# Nanobody replacements at the interface with an archaeal RNA 2',3'-cyclic phosphodiesterase

The target was the RNA 2',3'-cyclic phosphodiesterase of a Candidatus Woesearchaeota archaeon.

Target sequence: MIRLFIAIDLPKEIKSYLKVTQDEIIKKIDTRKTKIKWVAPKNIHQTLKFIGYIDETRLDDIKSKLKNIKFNNFKANLEKLSAFPTGNNIKVIFLEFKAPEIFTLKDKIDKELEGYGKEDDLFASHLTLGRLKSSQEKDKLSKILQEIKIEKKQFAINEITLFQSKLTKEGPIYTKIPF

Starting nanobody, numbered sequentially along the chain: QVQLVESGGGLVQAGGSLRLSCAASGRTSYIQIIGWFRQAPGKEREIVGAIHGAFDLTYYADSVRGRVTISRDYAQNTVYLQMNSLKPEDTAVYYCAALLGFNVSEYLSPSVYDYWGQGTQVTVSS

Folding the sequences together gives this model.
């Protein structure tokens, strides 16, 4: 069994900026009172479809189907730092980005990979930065997230990537699978 | 285009329970948040709770916290609102709504939701 997902991997300069953003949050919080499990910058991506565990004999079928997906390159614009839920219930910290064409791409992937993974998952364009483990100061964290301004950066979405995921006690390890 | 259809409303005694359903159809993969709202007579539409698609996480308004649960049936593309310990002040028309836009952080406001169901009446008798 092999664990697979399809995603948009980010340019190195965007990953570096996301690290800067994570560090800016860390500087403003009291890390003794607020515990966040940060996503390693190398692992930050936009998931397009989670396939899950499959028999390795089906990998070639998945690769063949992915080759059929064609789309015009498009741009994504970083928007703002956000959380869900907001206020006293923060569980996840993420960066919003705007790329209307990503939803058409998602739809193409779901159609081509019908029968793999879940078809009915809701989808959102976002870059997860970290997950809140605990906090004694959720109101303060919420305010900090609203105060941090995100630079108007743009990046190109020109390809999709097939990832293998291996869970370790140190966090997930992602390996690109060519197709 | 997204279509939303609520069901499950009705008359219930105070202290009772009710499960509302929101069946989604159309371009549902474009939905970033499903929100549950309610509107009592003479009042503005207010959020009850919401579910974020990417995180499978829920939000609940303080007025209903501890008494409601939002869940999904992925196979039927349906979101549920389970309401327990109902009070007469919960009497309202309940709506589900879909947020497809890029105003996700503003999910508490009805104005950012792109599609709405027709509503289902919930009446809680004392």
């Amino acid at each position: 069994m092999i664990r697979l997902f399809i995603a948009i991997d980010l340019p190195k300069e965007i990953k570096s900026y996301l690290k800067v953003t994570q560090d800016e949050i860390i500087k403003k919080i009291d890390t003794r009172k607020t515990k966040i499990k940060w996503v390693a910058p190398k692992n930050i991506h936009q998931t397009l479809k989670f396939i899950g565990y499959i028999d390795e004999t089906r990998l070639d079928d998945i690769k063949s189907k992915l080759k059929n997906i064609k789309f015009n390159n498009f741009k994504a614009n970083l928007e703002k730092l956000s959380a869900f839920p907001t206020g006293n219930n923060i569980k996840v910290i993420f960066l919003e980005f705007k790329a209307p064409e990503i939803f058409t791409l998602k739809d193409k992937i779901d159609k081509e990979l019908e029968g793999y993974g879940k078809e009915d998952d809701l989808f959102a364009s976002h870059l997860t930065l970290g997950r809140l483990k605990s906090s004694q100061e959720k109101d303060k964290l919420s305010k900090i997230l609203q105060e941090i301004k995100i630079e108007k950066k743009q990046f190109a979405i020109n390809e999709i990537t097939l990832f293998q995921s291996k869970l370790t006690k140190e966090g997930p390890i992602y390996t690109k699978i060519p197709f | 285009q997204v279509q939303l259809v609520e069901s499950g409303g009705g008359l219930v005694q105070a202290g009772g329970s009710l499960r509302l359903s929101c069946a989604a159809s159309g371009r549902t993969s474009y939905i970033q948040i499903i929100g549950w709202f309610r509107q009592a007579p003479g009042k503005e539409r207010e959020i009850v709770g919401a579910i974020h698609g990417a995180f499978d996480l829920t939000y609940y308004a303080d007025s209903v916290r501890g008494r409601v649960t939002i869940s999904r049936d992925y196979a039927q593309n349906t979101v549920y609102l389970q309401m327990n310990s109902l009070k007469p002040e919960d009497t309202a028309v309940y709506y589900c709504a879909a947020l497809l836009g890029f105003n996700v952080s503003e999910y508490l406001s009805p104005s950012v939701y792109d599609y709405w169901g027709q509503g289902t009446q919930v009446t809680v008798s004392s």

All structures and changes in binding described here were computed, and none was measured at the bench.

## The surface around target F84

The first mutant was I33→Q in the nanobody's CDR1, where isoleucine lay against target F84. It was predicted to bind much more weakly than the starting design and could not be placed reliably on the target. A polar amide was probably a poor substitute for a hydrocarbon beside that ring.

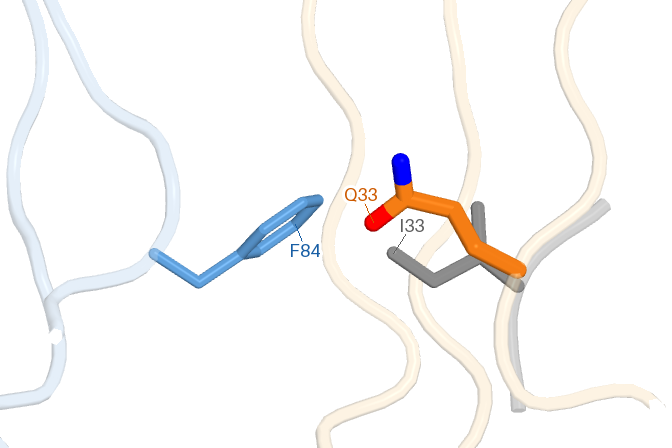
I33→Q beside target F84, with the old side chain in gray, the new one in orange and target residues in blue. Only one of the repeated predictions is pictured each time, with dashes for its possible hydrogen bonds; the discussion ignores those that don't recur across predictions.

In CDR2, T58→S removed a methyl group from a residue that only grazed target F84 and P85. Predicted binding was essentially unchanged. Serine made the same marginal contacts, so the methyl apparently contributed little.

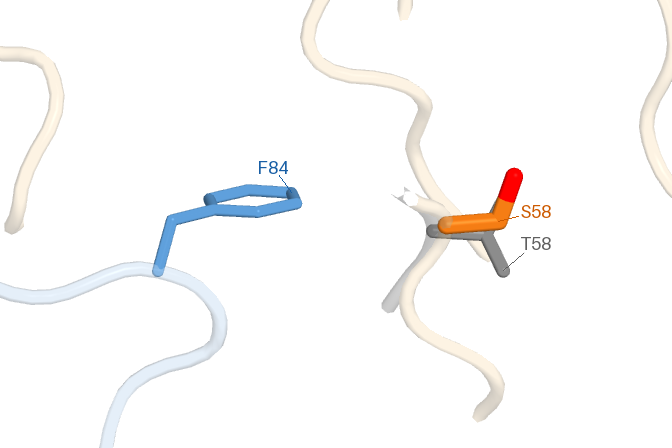
T58→S near target F84.

I33→F put an aromatic ring in place of the isoleucine next to target F84. This mutant was predicted to bind far more weakly, with no dependable docking arrangement. Since glutamine had also fared badly, the site seemed to need isoleucine's compact shape as well as its hydrophobicity.

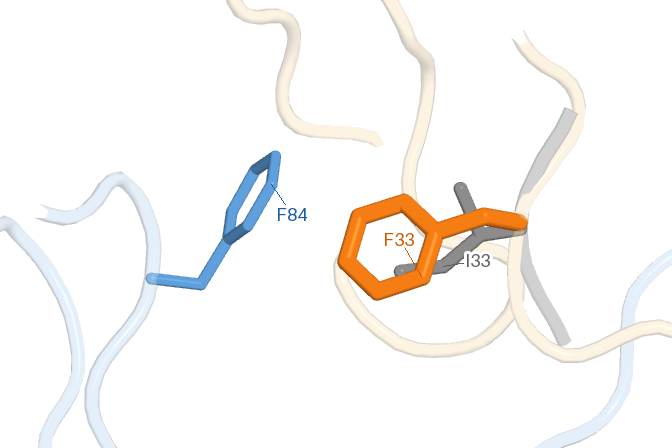
I33→F beside target F84.

F55→H/L57→M/S105→G/Y107→F changed CDR2 and CDR3 together. Nanobody F55 had rested on target F84, V92, F94 and H126, and L57 on target F84, K91 and V92. In CDR3, S105 had hydrogen-bonded to target K80, while Y107 covered target F84 and T86 and hydrogen-bonded to the latter. Much weaker binding was predicted, and the complex was left uncertain. Hydrophobic packing and hydrogen bonds may both have suffered, but no single replacement could be blamed.

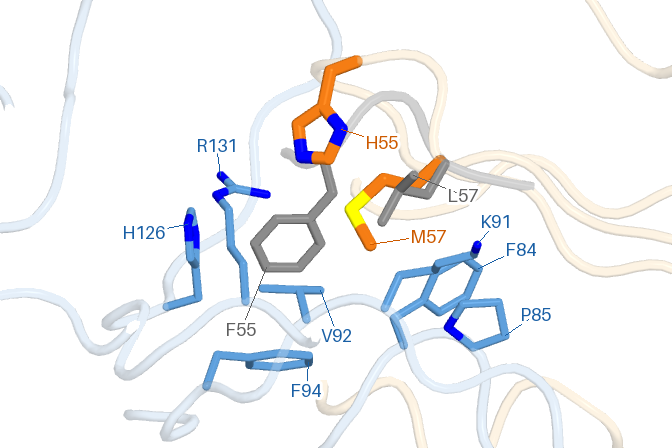
F55→H and L57→M laid onto the earlier design's pose, near target F84, K91, V92, F94 and H126.

Y107→F was then tested alone, removing the hydroxyl from the tyrosine that bonded to target T86 through both its backbone and side chain. The mutant was predicted to bind more weakly and had no trustworthy placement. With the ring preserved, the missing hydroxyl was the likely cause. The starting design remained the running best.

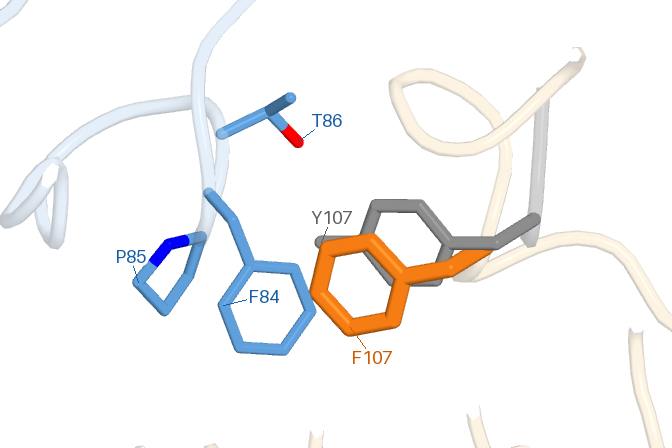
Y107→F with target F84, P85 and T86.

## The target's L122 and T86 loops and nearby strands

G53→L added a side chain in CDR2, where glycine had only brushed target L122. It was predicted to bind more tightly and became the running best. Leucine itself still hardly reached that residue, but nanobody R27 gained a salt bridge to target D107. Meanwhile, nanobody Q32 lost its hydrogen bond to the backbone of target S125, and R72 came away from target L122. The benefit was probably indirect, perhaps from a shift in how the loops sat.

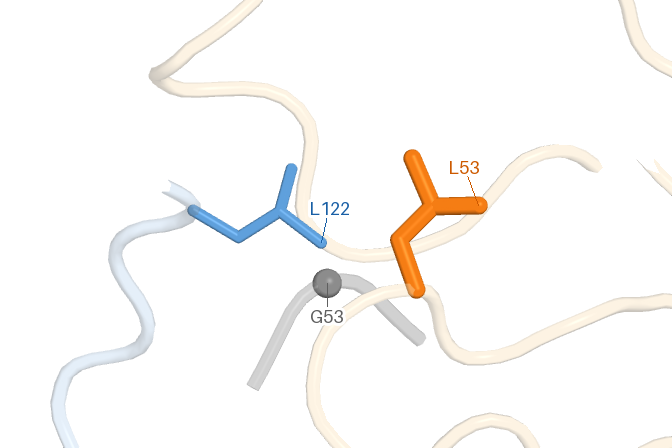
G53→L near target L122.

On that background came L53→F/Y59→F/G101→Y/S105→R. Nanobody L53 had been at the fringe of target L122, Y59 against target P85, and G101 just within reach of target F103 and S125. Nanobody S105 had hydrogen-bonded to target K80 and E96. The combination was predicted to bind far more weakly, and no convincing complex emerged. Crowding from the larger side chains, or arginine's charge near target K80, could have been responsible, though neither was tested separately.

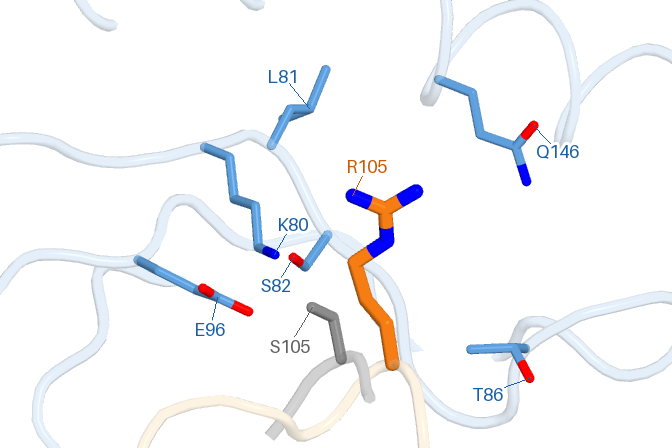
S105→R near target K80, S82 and E96.

Y107→Q exchanged the tyrosine over target F84 and T86 for a flexible, polar side chain. The prediction was for much weaker binding, without a well-defined position on the target. Glutamine can form hydrogen bonds, but it presumably lacked the reach and flat packing surface of tyrosine.

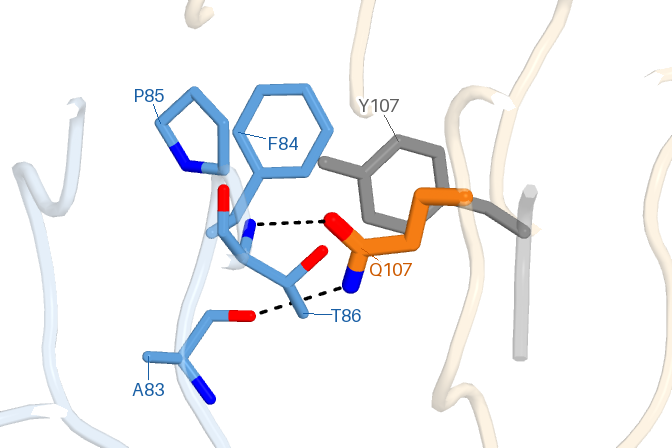
Y107→Q with target A83, F84, P85 and T86.

In CDR1, S29→P replaced a serine whose backbone hydrogen-bonded to that of target F123. The mutant was predicted to bind about as tightly as the running best and was not kept. Proline, which has no backbone NH, made no persistent target contact, and nanobody Y30 lost a hydrogen bond to target D107. Those bonds may have been dispensable, or a stiffer loop may have offset their loss.

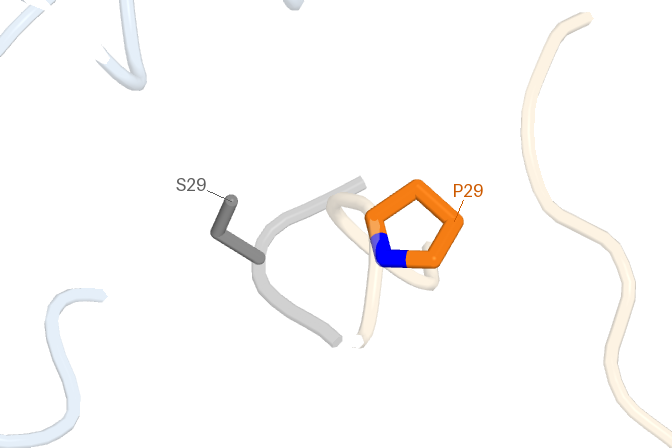
S29→P with the old binder laid onto the new pose and no target residue close enough to be drawn.

H52→M altered a CDR2 histidine that leaned on target F84. This made little difference to predicted binding, and histidine stayed. Methionine reached both target F84 and F94, but nanobody F55 lost contact with the former, so the gain and loss may have cancelled.

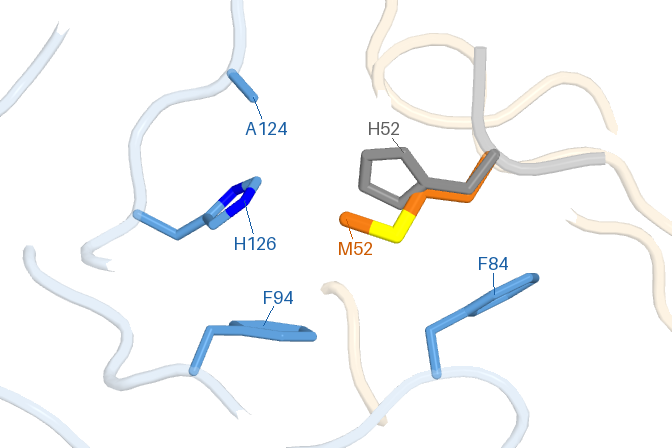
H52→M among target F84, F94, A124 and H126.

Y107→A cut the side chain that met target F84 and T86 down to a methyl group. It was predicted to bind far more weakly, and its placement was unreliable. Phenylalanine had cost less than either glutamine or alanine, although on an earlier background, which suggested that both ring and hydroxyl mattered.

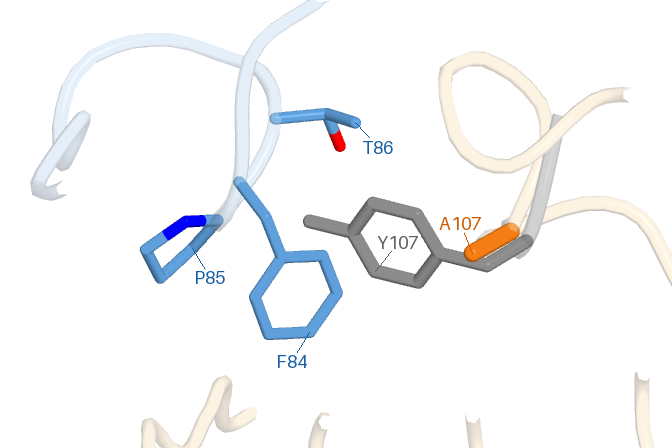
Y107→A with target F84, P85 and T86.

## The target's K98 patch and the F84, F94 and H126 cluster

F102→Y added a hydroxyl to a CDR3 ring nestled among target F97, K98, A99, P100, F103 and S125. Binding was predicted to be weaker. Tyrosine retained only the contact with target K98, perhaps because its polar tip could not be accommodated where phenylalanine had sat.

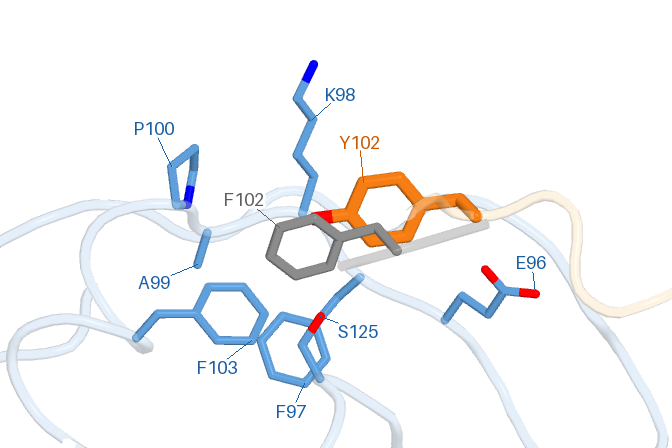
F102→Y near target F97, K98, A99, P100, F103 and S125.

H52→Y put a longer aromatic side chain in place of the histidine on target F84. This mutant was predicted to bind more tightly, and it became the running best, carrying L53 with it. Tyrosine lay against target F84 and F94 and hydrogen-bonded to target H126.

Elsewhere, nanobody Q32 regained its bond to the backbone of target S125 while leaving target A124. Nanobody V104 settled against target E96 with a backbone hydrogen bond, and F55 left target F84. Methionine had also reached target F94 without a predicted gain, so tyrosine's ring and added hydrogen bond were the likelier advantages.

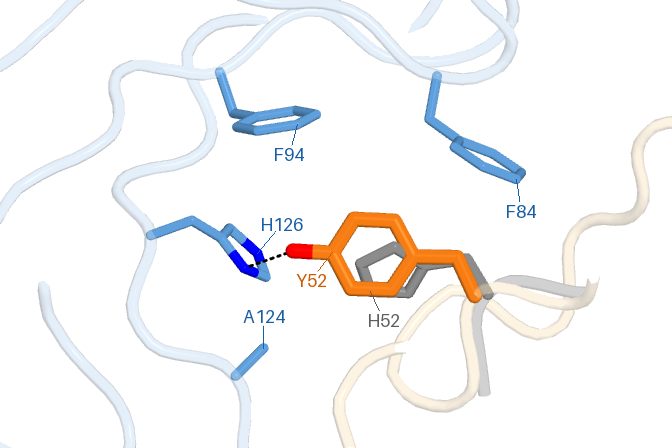
H52→Y among target F84, F94, A124 and H126.

F102→W enlarged the ring that met target F97 through P100, F103 and S125. It was predicted to bind more weakly than the new running best. Tryptophan kept most of that patch but lost target S125, and hydrogen bonds from nanobody V104 and S105 to target E96 disappeared. In this setting, the bulkier ring may have displaced the adjoining stretch of CDR3.

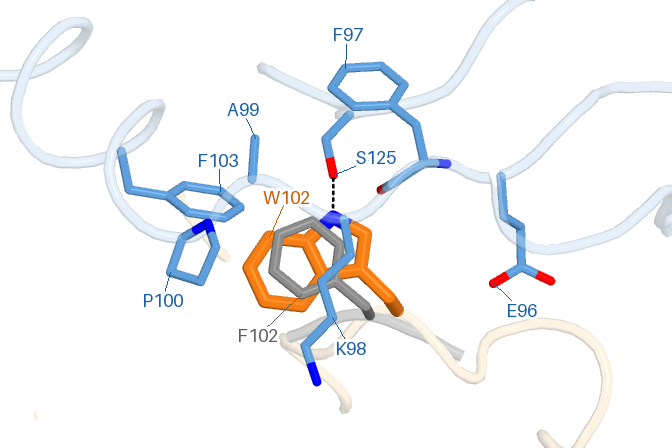
F102→W near target E96, F97, K98, P100, F103 and S125.

Y52→V shortened the residue that spanned target F84 and F94 and bonded to target H126. Far weaker binding was predicted, with no credible docked structure. Histidine, methionine and tyrosine all extend farther than valine, so a short, branched side chain probably left a gap.

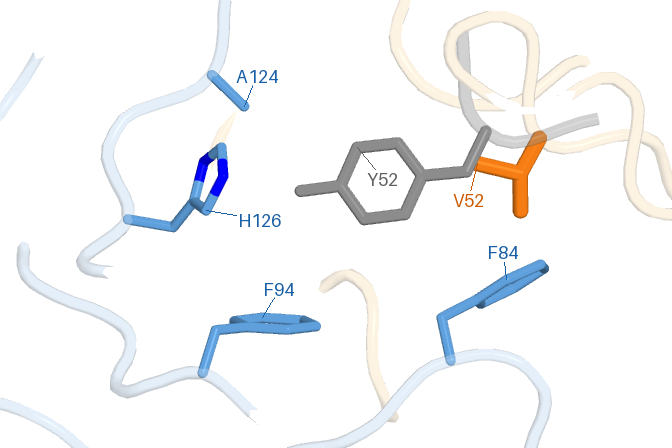
Y52→V among target F84, F94, A124 and H126.

T58→A trimmed the threonine at the edge of target F84 and P85. The mutant was predicted to bind about equally well and was not carried forward. Alanine touched the same residues lightly, although the backbone bond from nanobody V104 to target E96 was lost. As with serine, the result suggested that this side chain did little at the interface.

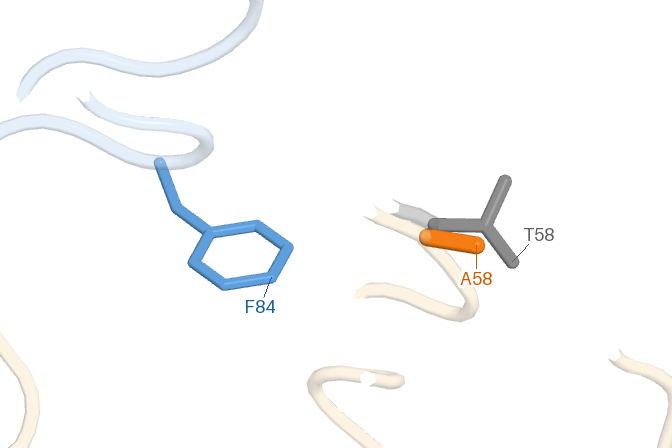
T58→A near target F84.

## CDR1 and CDR3 beside the target's F103 helix

R27→T replaced the CDR1 arginine that formed a salt bridge with target D107. The mutant was predicted to bind much more weakly. Threonine made no lasting target contact, and nanobody F55 also lost target F94. A short, neutral side chain probably could not stand in for the long, positive one, which fitted the idea that this salt bridge had contributed to the gain from G53→L.

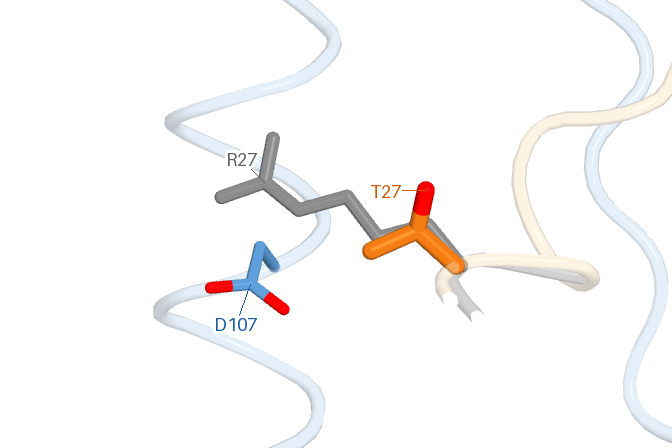
R27→T near target D107.

S29→P/L100→I/F102→W/N103→K combined changes in CDR1 and CDR3. Nanobody S29 had by then only skimmed target D110, D121 and F123, and L100 had skimmed target F103. Nanobody F102 occupied the patch around target K98, and N103 made a backbone hydrogen bond to target E96. The mutant was predicted to bind more tightly and became the running best.

Nanobody W102 now lay against target E79, F97 and K98, and S105 gained a hydrogen bond to target S82. Nanobody P29, I100 and K103 made only glancing contacts. Nanobody Y30 lost its hydrogen bonds to target F103 and D107, and F55 lost target F94.

On their own, S29→P had been neutral and F102→W unfavorable in the predictions. The accompanying changes may have let tryptophan take a different seat, but the contacts did not establish which replacements produced the gain.

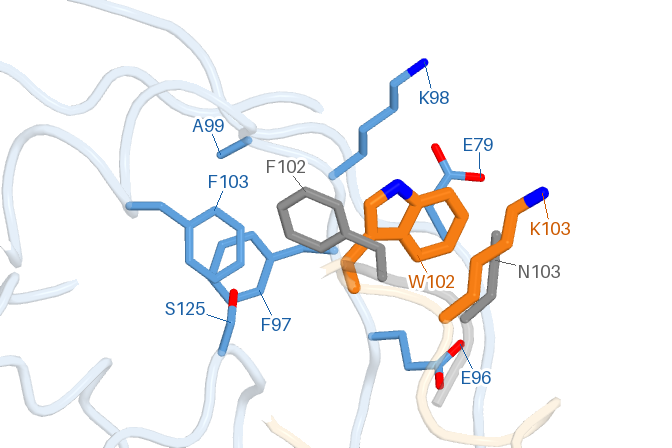
F102→W and N103→K near target E79, E96, F97 and K98.

## The resulting nanobody and what the target favored

The best design overall carried S29→P/H52→Y/G53→L/L100→I/F102→W/N103→K. It was predicted to bind far more tightly than the starting nanobody, with moderate confidence in the modelled interface.

Final sequence: QVQLVESGGGLVQAGGSLRLSCAASGRTPYIQIIGWFRQAPGKEREIVGAIYLAFDLTYYADSVRGRVTISRDYAQNTVYLQMNSLKPEDTAVYYCAALIGWKVSEYLSPSVYDYWGQGTQVTVSS

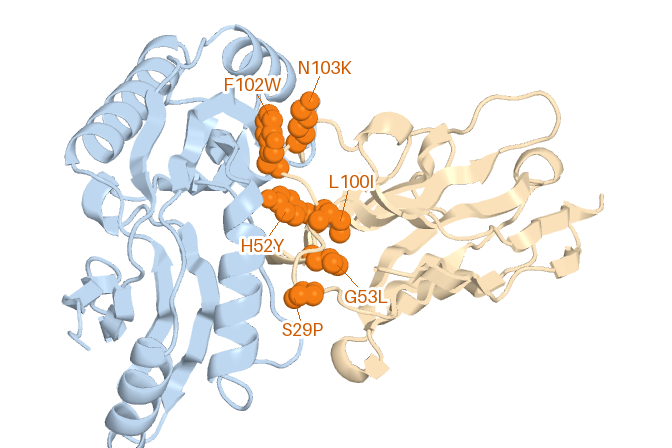
The whole final complex, with the target in pale blue, the nanobody in pale orange and side chains that differ from the start as orange spheres.

The predictions favored close, shape-matched packing around target F84. On the nanobody, that meant a compact isoleucine at 33 and tyrosines at 52 and 107, whose rings supplied packing while their hydroxyls could bond to target H126 and T86. Nanobody F55, L57 and Y59 extended this surface, though they were changed only in groups.

Around that core, the predictions favored a long, positive side chain at nanobody 27 facing target D107, and leucine over glycine at 53, probably for an indirect reason. Nanobody V104 and S105 held target E96 through hydrogen bonds. At nanobody 102, phenylalanine beat tyrosine and tryptophan as single replacements, and tryptophan was favored only as part of the combined mutant. Position 58 tolerated smaller residues, and 29 tolerated proline.

The nanobody changes to avoid, according to the predictions, were a polar or bulky residue at 33, a short branched one at 52, loss of the charged arginine at 27, and removal of either the ring or the hydroxyl at 107.